# Editing an antibody against a bacterial rubredoxin-like domain-containing protein

The target, a rubredoxin-like domain-containing protein from bacteria: MKNYQCSKCGTALQSDKTPSAFNCPKGGHHQWTDLGEVGPNNYQCKKCGLLLKSKNTPSAFNCPSGGHHQWTKL

The starting antibody Fv: VH: EVQLVQSGAEVKKPGASVKVSCKASGYTSTSPGLHWVRQAPGQGLEWIGGIIIEDNIIVYRRKFQGRVTMTADTSTSTVYMELSSLRSEDTAVYYCARDEGKGRLDVWGQGTLVTVSS VL: DVQVTQSPSSLSASVGDRVTITCRSSQSQSDENGKIYLSWYLHKPGKAPQLLIYEASNRASGVPDRFSGSGSGTDFTLTISSLQPEDFATYYCMQNFQYYGTFGQGTKVEIK

In silico complex, binder last:
């Protein structure tokens, strides 16, 4: 089980595999980023505001607000 | 005939957690998903999140991310929703609803009243 | 997040009246294949919500013919052709495009 986020629309979900790319709300296809394993720790990105539960510090790649995520462990 | 049977009413203090169960019973047809919806006193229906069981996809409304955890036990046909760090605003009736795979919520549980008070 | 707005917020009508409720989404609810992710629900105090319409226009099993839905894209309508006493309730539209669900704020229908 991993956390995914689309870098276009910001949609976040948990899945065992890369989610379907079809029908991004921002148009075209989703651009899913694997943020890492789901786990007990709360992290929040200071840029896009995403709050998720992760085993380790999530991947910094492809923040929807541009550039890299800035994760804070809560 | 499919029924969704939820766990009983809960009274909690602010800061506590609550875990509500939703058990499917009746016929053996596999439902592709289950959603949680709540209604606070004097308010409308509010979607909390959903689980797509066949793909094992879990989605939470942004407002609840970090406070809500949904899990499924396929061996007992039961889905759980746990809401942590409870506030008085979380006082509501919580419903589970079956999604037949087209975003239609055709079968609903009876509701579970969660009261958060000091 | 997708915004979903119903109109009106409440209305009063007599038995036999035609009632129209609208629902507007901030994003199109149609996918590239034309499938529509918009549904309508009836909710009475003390009872679980009940599905009325799915995919904008399809009546759910057991729903009377007086209920109909229409619309596409961002604009949707629920119509009750002849209001009955049991139709006193709050009505919700819901979008469920791309895993996320959003309810409208609801329309309370009062019978006079």
């Amino acid at each position: 089980m991993k956390n995914y986020q689309c870098s276009k629309c910001g949609t976040a979900l948990q899945s065992d595999k890369t989610p379907s790319a079809f029908n991004c709300p921002k148009g075209g296809h989703h651009q899913w980023t694997d943020l890492g394993e789901v786990g007990p720790n709360n992290y929040q990105c200071k840029k896009c505001g995403l709050l998720l539960k992760s085993k380790n510090t999530p991947s910094a790649f492809n923040c929807p607000s541009g550039g890299h995520h800035q994760w804070t462990k809560l | 005939e499919v029924q969704l049977v939820q766990s009983g009413a809960e009274v909690k203090k602010p800061g506590a957690s609550v875990k509500v169960s939703c058990k499917a019973s009746g016929y053996t047809s596999t439902s592709p998903g289950l959603h949680w919806v709540r209604q606070a006193p004097g308010q409308g229906l509010e979607w909390i999140g959903g689980i797509i069981i066949e793909d094992n996809i879990i989605v939470y409304r942004r407002k609840f991310q970090g406070r809500v955890t949904m899990t499924a036990d396929t061996s007992t046909s039961t889905v759980y929703m746990e809401l942590s760090s409870l506030r008085s605003e979380d006082t509501a009736v919580y419903y589970c609803a079956r999604d037949e795979g087209k975003g239609r919520l055709d079968v609903w549980g009876q509701g579970t009243l969660v009261t958060v008070s000091s | 997040d997708v915004q979903v707005t119903q109109s009106p917020s409440s209305l009063s009508a007599s038995v036999g009246d035609r009632v129209t409720i609208t629902c507007r989404s901030s994003q199109s609810q149609s996918d590239e294949n034309g499938k529509i992710y918009l549904s309508w629900y009836l909710h009475k105090p003390g009872k679980a919500p009940q599905l009325l319409i799915y995919e904008a226009s399809n009546r759910a099993s057991g729903v009377p013919d007086r209920f109909s839905g229409s619309g596409s894209g961002t604009d949707f309508t629920l119509t009750i052709s002849s209001l009955q006493p049991e139709d006193f309730a709050t009505y919700y539209c819901m979008q469920n495009f791309q895993y996320y669900g959003t309810f409208g704020q609801g329309t309370k229908v009062e019978i006079k």

The site combines a target strand, Thr11 to Ser15, with loop residues including Asp16, Asn23, Pro25 and His30. At the start, heavy-chain CDR-H2 lies along the strand, while light-chain CDR-L1 and CDR-L3 meet the loops and CDR-L3 also reaches the strand. Numbering is sequential along each chain and follows no antibody convention.

All structures and binding outcomes here come from computation, not measurement. Each mutant is made from the best design so far, called the incumbent, and replaces it only by doing better.

## 1. Heavy-chain Asp55 and Ile58

With heavy-chain aspartate 55 to glutamine and isoleucine 58 to threonine, predicted affinity comes out behind the starting design's. Originally, Asp55 grazes target Ser15, and Ile58 shares a backbone hydrogen bond with target Gln14. The mutant cannot be placed reliably on the target, and neither edit can be blamed alone.

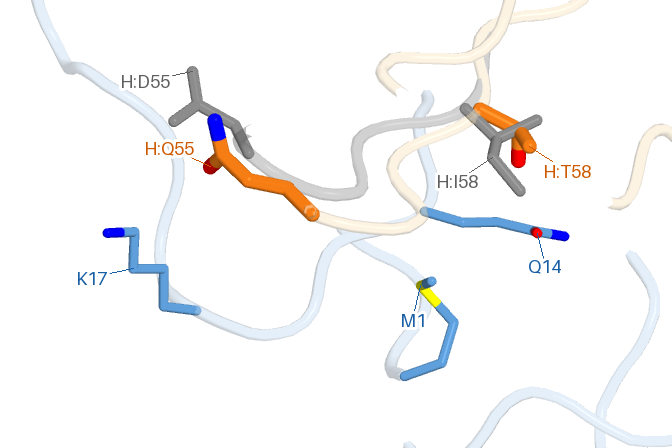
Heavy-chain aspartate 55 to glutamine and isoleucine 58 to threonine are overlaid on the earlier pose, with old side chains gray, new ones orange, and target Met1, Gln14 and Lys17 blue. Here and below, any dashes link polar atoms that lie close in one sampled model; the text counts only contacts that most of the models share.

## 2. Heavy-chain Ser31 and light-chain Gln98

Once heavy-chain serine 31 to aspartate and light-chain glutamine 98 to serine are in the sequence, affinity is predicted to be higher. Both are kept.

Neither residue at position 31 has a lasting target contact. Ser98 preserves glutamine's hydrogen bond to target His30, but trades contacts with Phe22 and Asn23 for packing against Pro25. Nearby, a hydrogen bond to target Asn23 is lost from light-chain Glu32 and gained by light-chain Tyr37, while light-chain Tyr99 picks up target Pro19 and the Ser20 backbone. The shorter side chain may let the loops settle closer, though the edits are not tested separately.

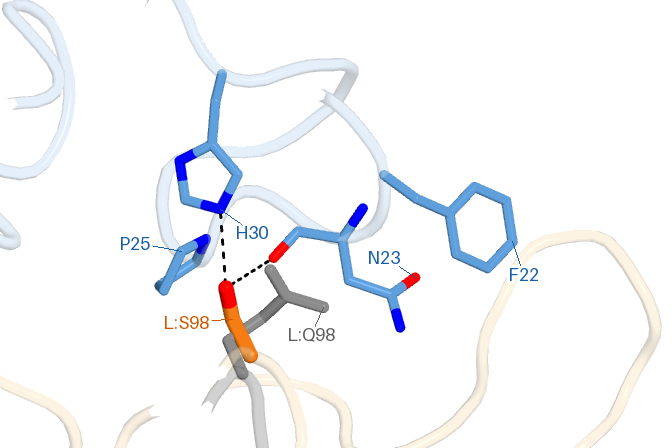
Light-chain glutamine 98 to serine is shown with target Phe22, Asn23, Pro25 and His30.

## 3. Heavy-chain Ile52 and light-chain Ser98

The mutant with heavy-chain isoleucine 52 to glutamate and light-chain serine 98 to glutamate is expected to bind far less tightly than the incumbent. Ile52 has no regular partner on the target, whereas Ser98 meets target Pro25 and His30. A longer, charged side chain may fit poorly there, but no dependable structure emerges, and either edit could be responsible.

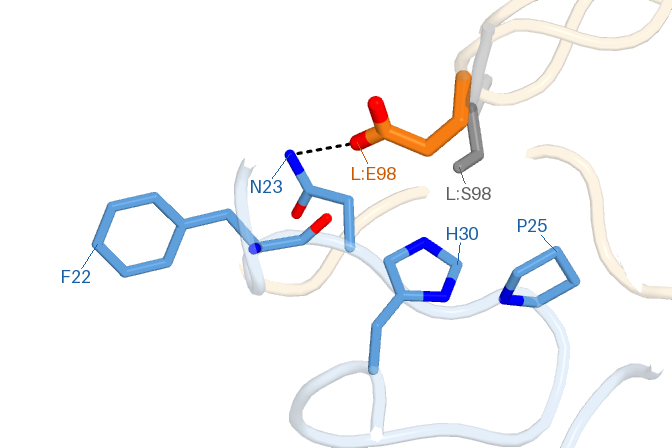
Light-chain serine 98 to glutamate is shown with target Phe22, Asn23, Pro25 and His30.

## 4. Heavy-chain Asn56 and Ile57

With heavy-chain asparagine 56 to histidine and isoleucine 57 to tryptophan, computed affinity falls far behind the incumbent's. Asn56 rests against target Met1 and hydrogen-bonds to Asp16, while Ile57 lies on target Leu13. The new rings may crowd the strand, although their placement is uncertain.

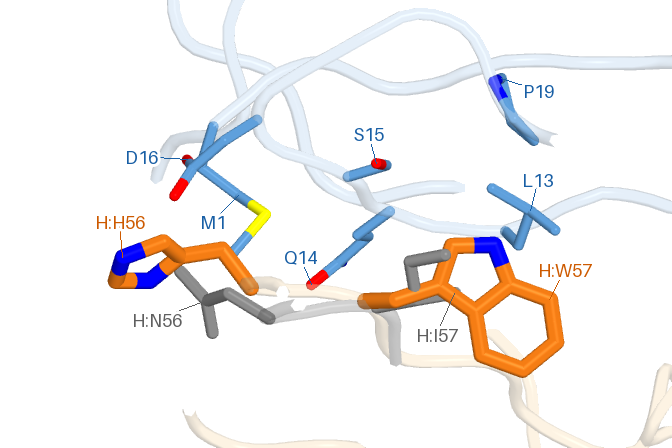
Heavy-chain asparagine 56 to histidine and isoleucine 57 to tryptophan are overlaid on the earlier pose near target Met1, Leu13 and Asp16.

## 5. Heavy-chain Pro32

After heavy-chain proline 32 to tyrosine, predicted affinity is much lower. Pro32 makes no persistent target contact and the mutant has no reliable pose, so contacts do not explain the loss.

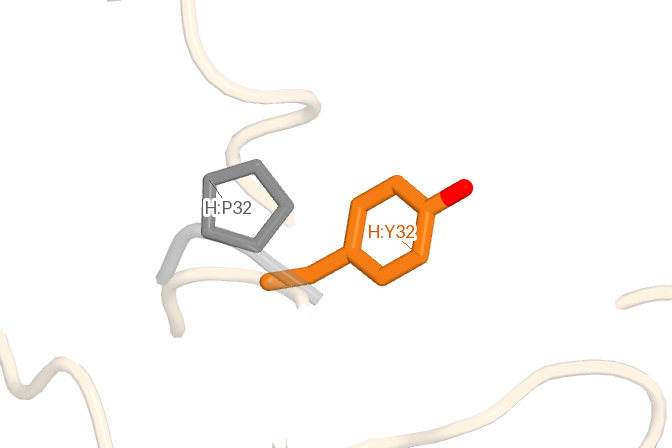
Heavy-chain proline 32 to tyrosine is overlaid on the earlier pose, with no target residue near enough to draw.

## 6. Light-chain Tyr100

The light-chain tyrosine 100 to leucine mutant is predicted to bind more tightly, and it becomes the incumbent. Tyr100 touches target Thr11 in the starting design but no longer does so consistently. Leucine restores that packing, perhaps because a compact nonpolar side chain suits threonine's methyl group better than a large ring does.

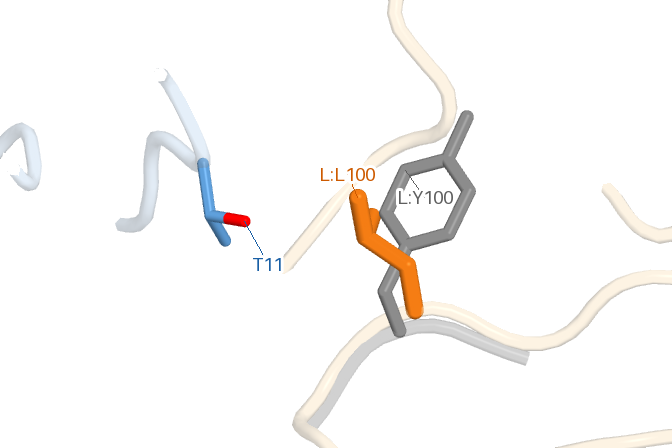
Light-chain tyrosine 100 to leucine is shown beside target Thr11.

## 7. Heavy-chain Asn56

Set against the incumbent, heavy-chain asparagine 56 to aspartate comes out behind in modelled affinity. Aspartate still touches target Asp16 but loses asparagine's hydrogen bond to it, along with the packing on target Met1. The side chain barely changes shape, so repulsion between neighbouring negative charges is a likely cause.

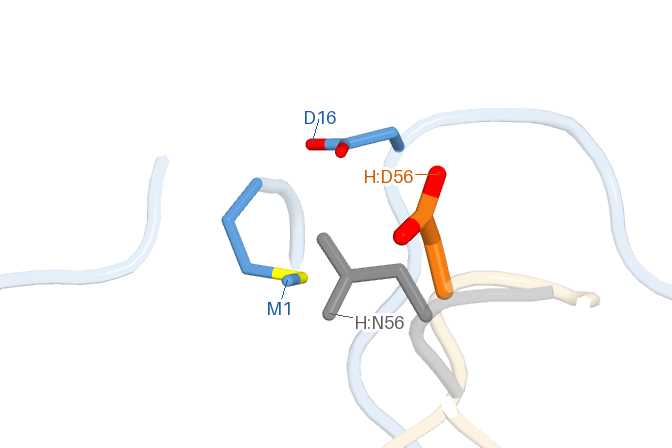
Heavy-chain asparagine 56 to aspartate is shown with target Met1 and Asp16.

## 8. Heavy-chain Ile57 and light-chain Tyr99

Once heavy-chain isoleucine 57 to valine and light-chain tyrosine 99 to alanine are in place, expected affinity is far lower. Ile57 contacts target Leu13 and Ser15. Tyr99 spans target Leu13, Pro19 and Trp32 and hydrogen-bonds to the Ser20 backbone. Losing that ring is plausibly the greater cost, but the edits come together and leave no trustworthy pose.

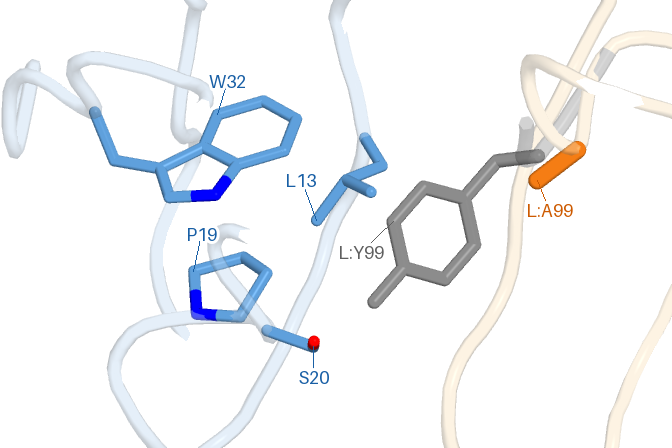
Light-chain tyrosine 99 to alanine is overlaid on the earlier pose among target Leu13, Pro19, Ser20 and Trp32.

## 9. Light-chain Leu100

The light-chain leucine 100 to asparagine mutant is predicted to bind far less tightly than the incumbent. Leucine packs against target Thr11, while asparagine's contacts cannot be assigned. Since asparagine is similar in size but polar, the result suggests that nonpolar character matters here as well as compactness.

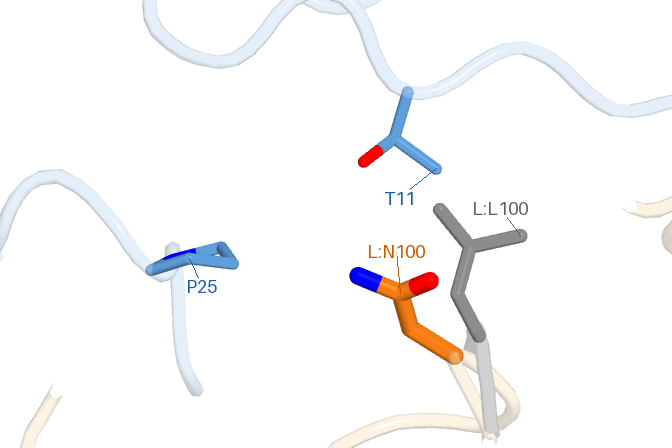
Light-chain leucine 100 to asparagine is overlaid on the earlier pose near target Thr11 and Pro25.

## 10. Light-chain Asp31

With light-chain aspartate 31 to tyrosine, computed affinity trails the incumbent's. Both residues only brush target Asn23, but light-chain Tyr37, Phe97 and Ser98 lose their hydrogen bonds to it. New contacts apparently fail to compensate: light-chain Ser30 bonds to target Asn23, light-chain Gln27 bonds to the target Pro25 backbone, and heavy-chain Gln65 meets target Leu50.

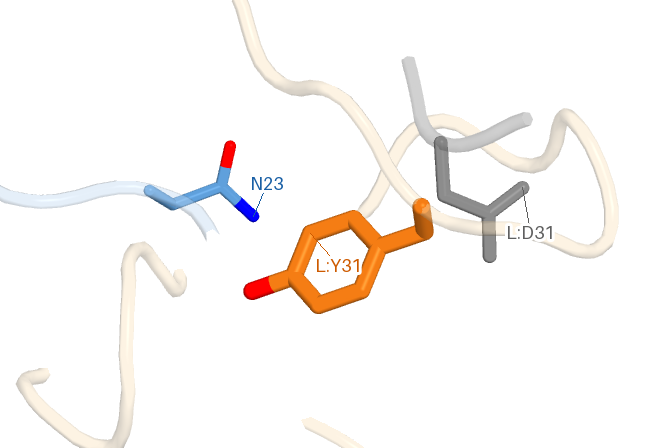
Light-chain aspartate 31 to tyrosine is shown near target Asn23, with the old binder laid onto the new pose.

## 11. Heavy-chain Ile57

After heavy-chain isoleucine 57 to threonine, predicted affinity is higher, and the edit is carried forward. Threonine, branched like isoleucine, retains the packing on target Leu13 and Ser15 and adds a hydrogen bond to Ser15. Its methyl and hydroxyl groups seem to match this partly polar surface. Heavy-chain Asp55 also gains a backbone hydrogen bond with target Asp16, and heavy-chain Ile58 reaches target Met1.

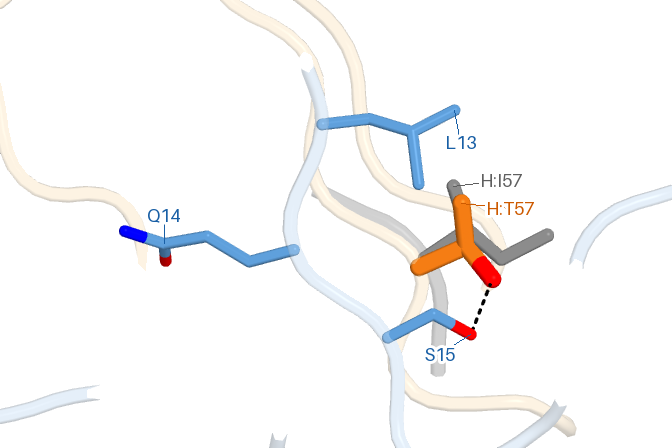
Heavy-chain isoleucine 57 to threonine is shown with target Leu13, Gln14 and Ser15.

## 12. Light-chain Ile36

The light-chain isoleucine 36 to threonine mutant is expected to bind less tightly than the incumbent. Neither residue steadily touches the target, so the effect is probably indirect. Light-chain Phe97 loses its backbone hydrogen bond to target Asn23, while target Pro25 loses light-chain Ser98 and gains contacts with light-chain Gln27 and Phe97.

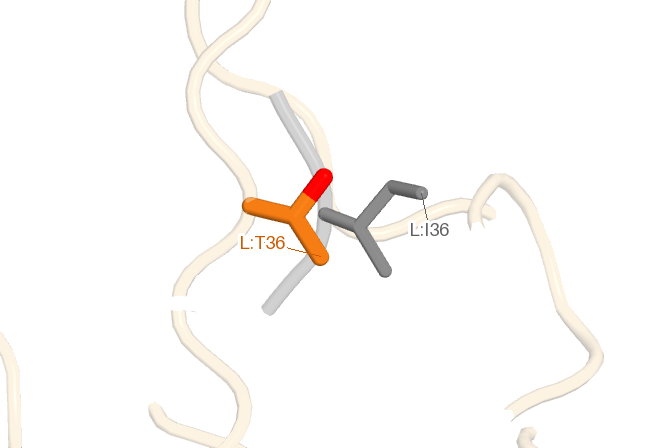
Light-chain isoleucine 36 to threonine is shown, with no target residue close enough to draw.

## 13. Light-chain Ser98 and Tyr99

With light-chain serine 98 to valine and tyrosine 99 to histidine, modelled affinity comes out far behind. Valine lacks the hydroxyl that serine offers near target Asn23 and His30, and histidine has less surface than tyrosine to cover target Leu13, Pro19 and Trp32. Either could matter, and the mutant's pose is unresolved.

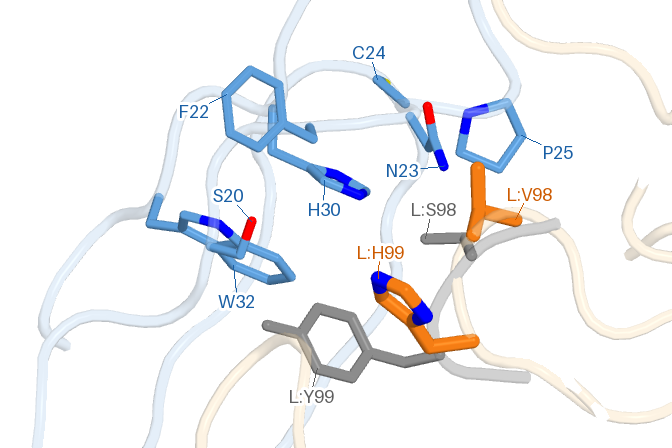
Light-chain serine 98 to valine and tyrosine 99 to histidine are overlaid on the earlier pose near target Ser20, Asn23, Pro25, His30 and Trp32.

## 14. Heavy-chain Gly103

Once heavy-chain glycine 103 to arginine is in the sequence, predicted affinity is about unchanged, so the incumbent stays. Neither residue holds a target contact from this CDR-H3 position. Light-chain Tyr37 and Phe97 gain packing on target Asn23 and Pro25 respectively, without evident benefit.

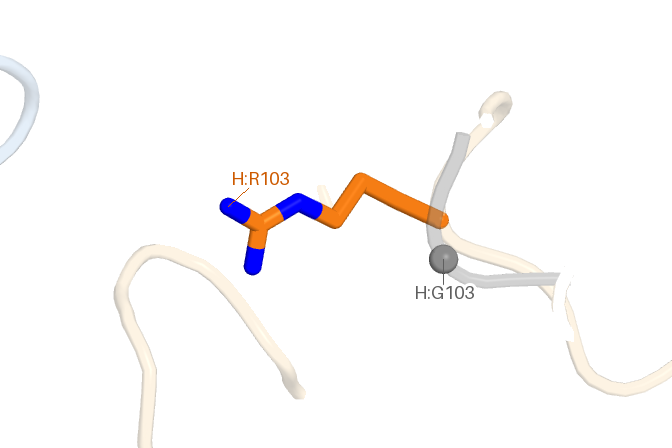
Heavy-chain glycine 103 to arginine is shown, with no target residue in drawing range.

## 15. Heavy-chain Asn56

The heavy-chain asparagine 56 to serine mutant is predicted to bind less tightly. In this incumbent, asparagine packs against target Met1 and Asp16. Serine touches and hydrogen-bonds to Asp16, but both it and heavy-chain Ile58 lose Met1. Together with the aspartate result, this suggests that the position needs asparagine's reach as well as its neutrality.

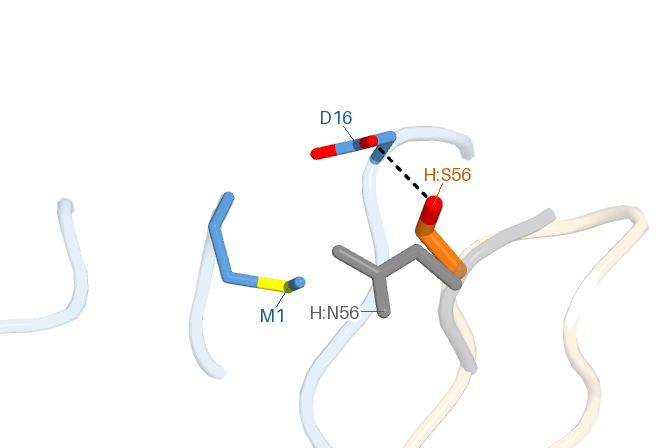
Heavy-chain asparagine 56 to serine is shown with target Met1 and Asp16.

## 16. Heavy-chain Val59

With heavy-chain valine 59 to lysine, computed affinity lands far behind the incumbent's. Valine sits against target Leu13. The mutant gives no convincing complex, plausibly because a long, charged side chain is costly to bury at this hydrophobic spot.

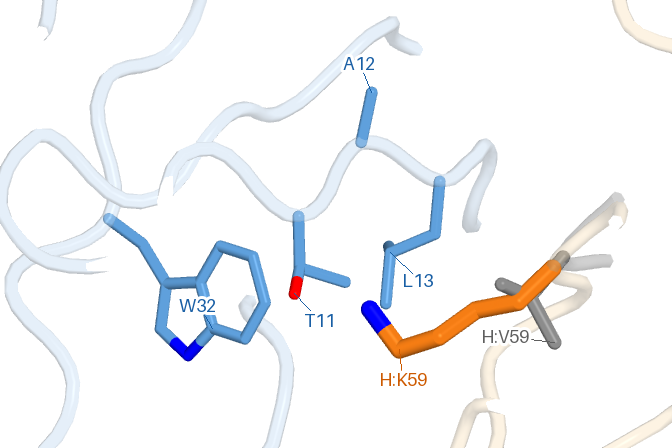
Heavy-chain valine 59 to lysine is overlaid on the earlier pose near target Thr11, Ala12, Leu13 and Trp32.

## 17. Heavy-chain Ile58 and light-chain Gln27

After heavy-chain isoleucine 58 to leucine and light-chain glutamine 27 to arginine, expected affinity is about the same, and neither edit is kept. Leucine preserves the packing on target Met1 and the backbone bond with Gln14. Arginine turns a glancing contact with target Pro25 into packing and a hydrogen bond to its backbone, a reminder that added contacts need not improve a design.

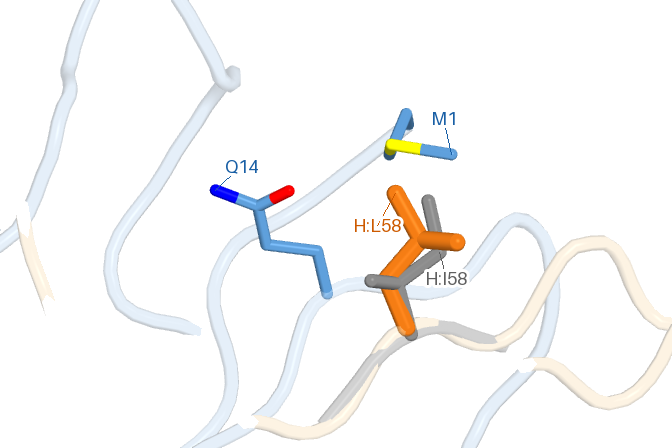
Heavy-chain isoleucine 58 to leucine is shown with target Met1 and Gln14.

## 18. Heavy-chain Pro32 and Gly101

The mutant with heavy-chain proline 32 to tyrosine and glycine 101 to lysine is predicted to bind more tightly, and it becomes the incumbent. Neither position has a stable target contact before or after, and heavy-chain Ile58 loses target Met1, so contacts leave the gain unexplained. Tyr32 alone does badly in mutant 5, but the background has since changed, so Lys101 cannot take sole credit.

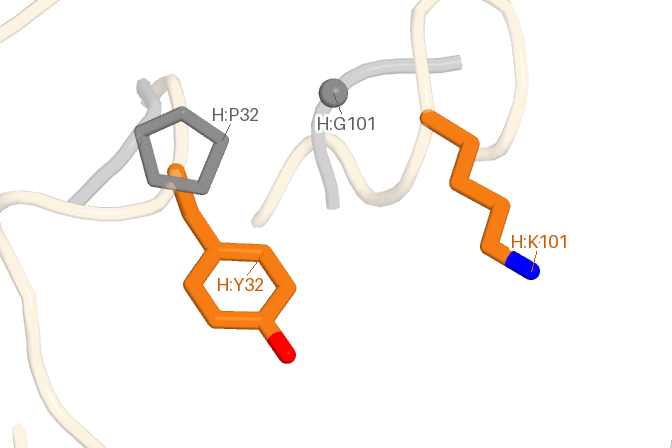
Heavy-chain proline 32 to tyrosine and glycine 101 to lysine are shown, with no target residue near enough to draw.

## The final design and what the predictions favor

Mutant 18 is the best overall: VH: EVQLVQSGAEVKKPGASVKVSCKASGYTSTDYGLHWVRQAPGQGLEWIGGIIIEDNTIVYRRKFQGRVTMTADTSTSTVYMELSSLRSEDTAVYYCARDEKKGRLDVWGQGTLVTVSS VL: DVQVTQSPSSLSASVGDRVTITCRSSQSQSDENGKIYLSWYLHKPGKAPQLLIYEASNRASGVPDRFSGSGSGTDFTLTISSLQPEDFATYYCMQNFSYLGTFGQGTKVEIK

It carries heavy-chain Asp31, Tyr32, Thr57 and Lys101, and light-chain Ser98 and Leu100. Its predicted binding is far better than the starting design's, and its interface is modelled with confidence.

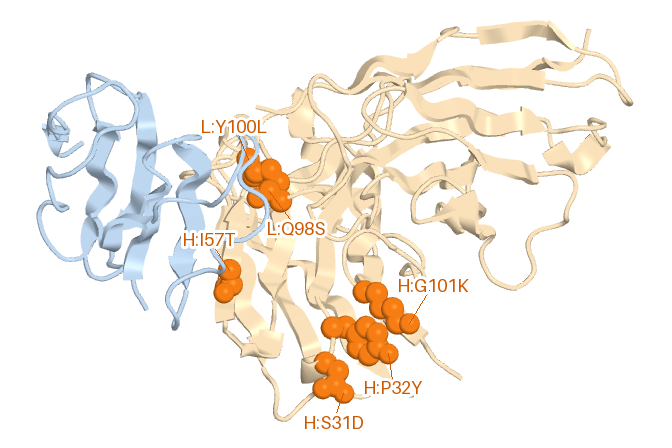
The final complex shows the target in pale blue, the antibody in pale orange, and side chains that differ from the start as orange spheres.

Along the target strand, the predictions favor a heavy-chain CDR-H2 whose positions 55 and 58 pair backbones with target Asp16 and Gln14, with Asp55 also forming a salt bridge to target Lys17. They prefer a neutral amide at heavy-chain 56, a threonine at 57 to pack and bond with target Ser15, and a small hydrophobic residue at 59 against target Leu13.

In the light chain, they favor a small hydrogen-bonding residue at 98 beside target His30, tyrosine at 99 across target Leu13, Pro19 and Trp32, and leucine at 100 against target Thr11. They also favor preserving the hydrogen bonds from light-chain Tyr37, Phe97 and Ser98 to target Asn23.

They disfavor a negative or shorter side chain at heavy-chain 56, lysine at heavy-chain 59, and asparagine at light-chain 100. Less certainly, because the evidence comes from paired edits, they warn against bulk at heavy-chain 57, glutamate or valine at light-chain 98, and shrinking light-chain Tyr99.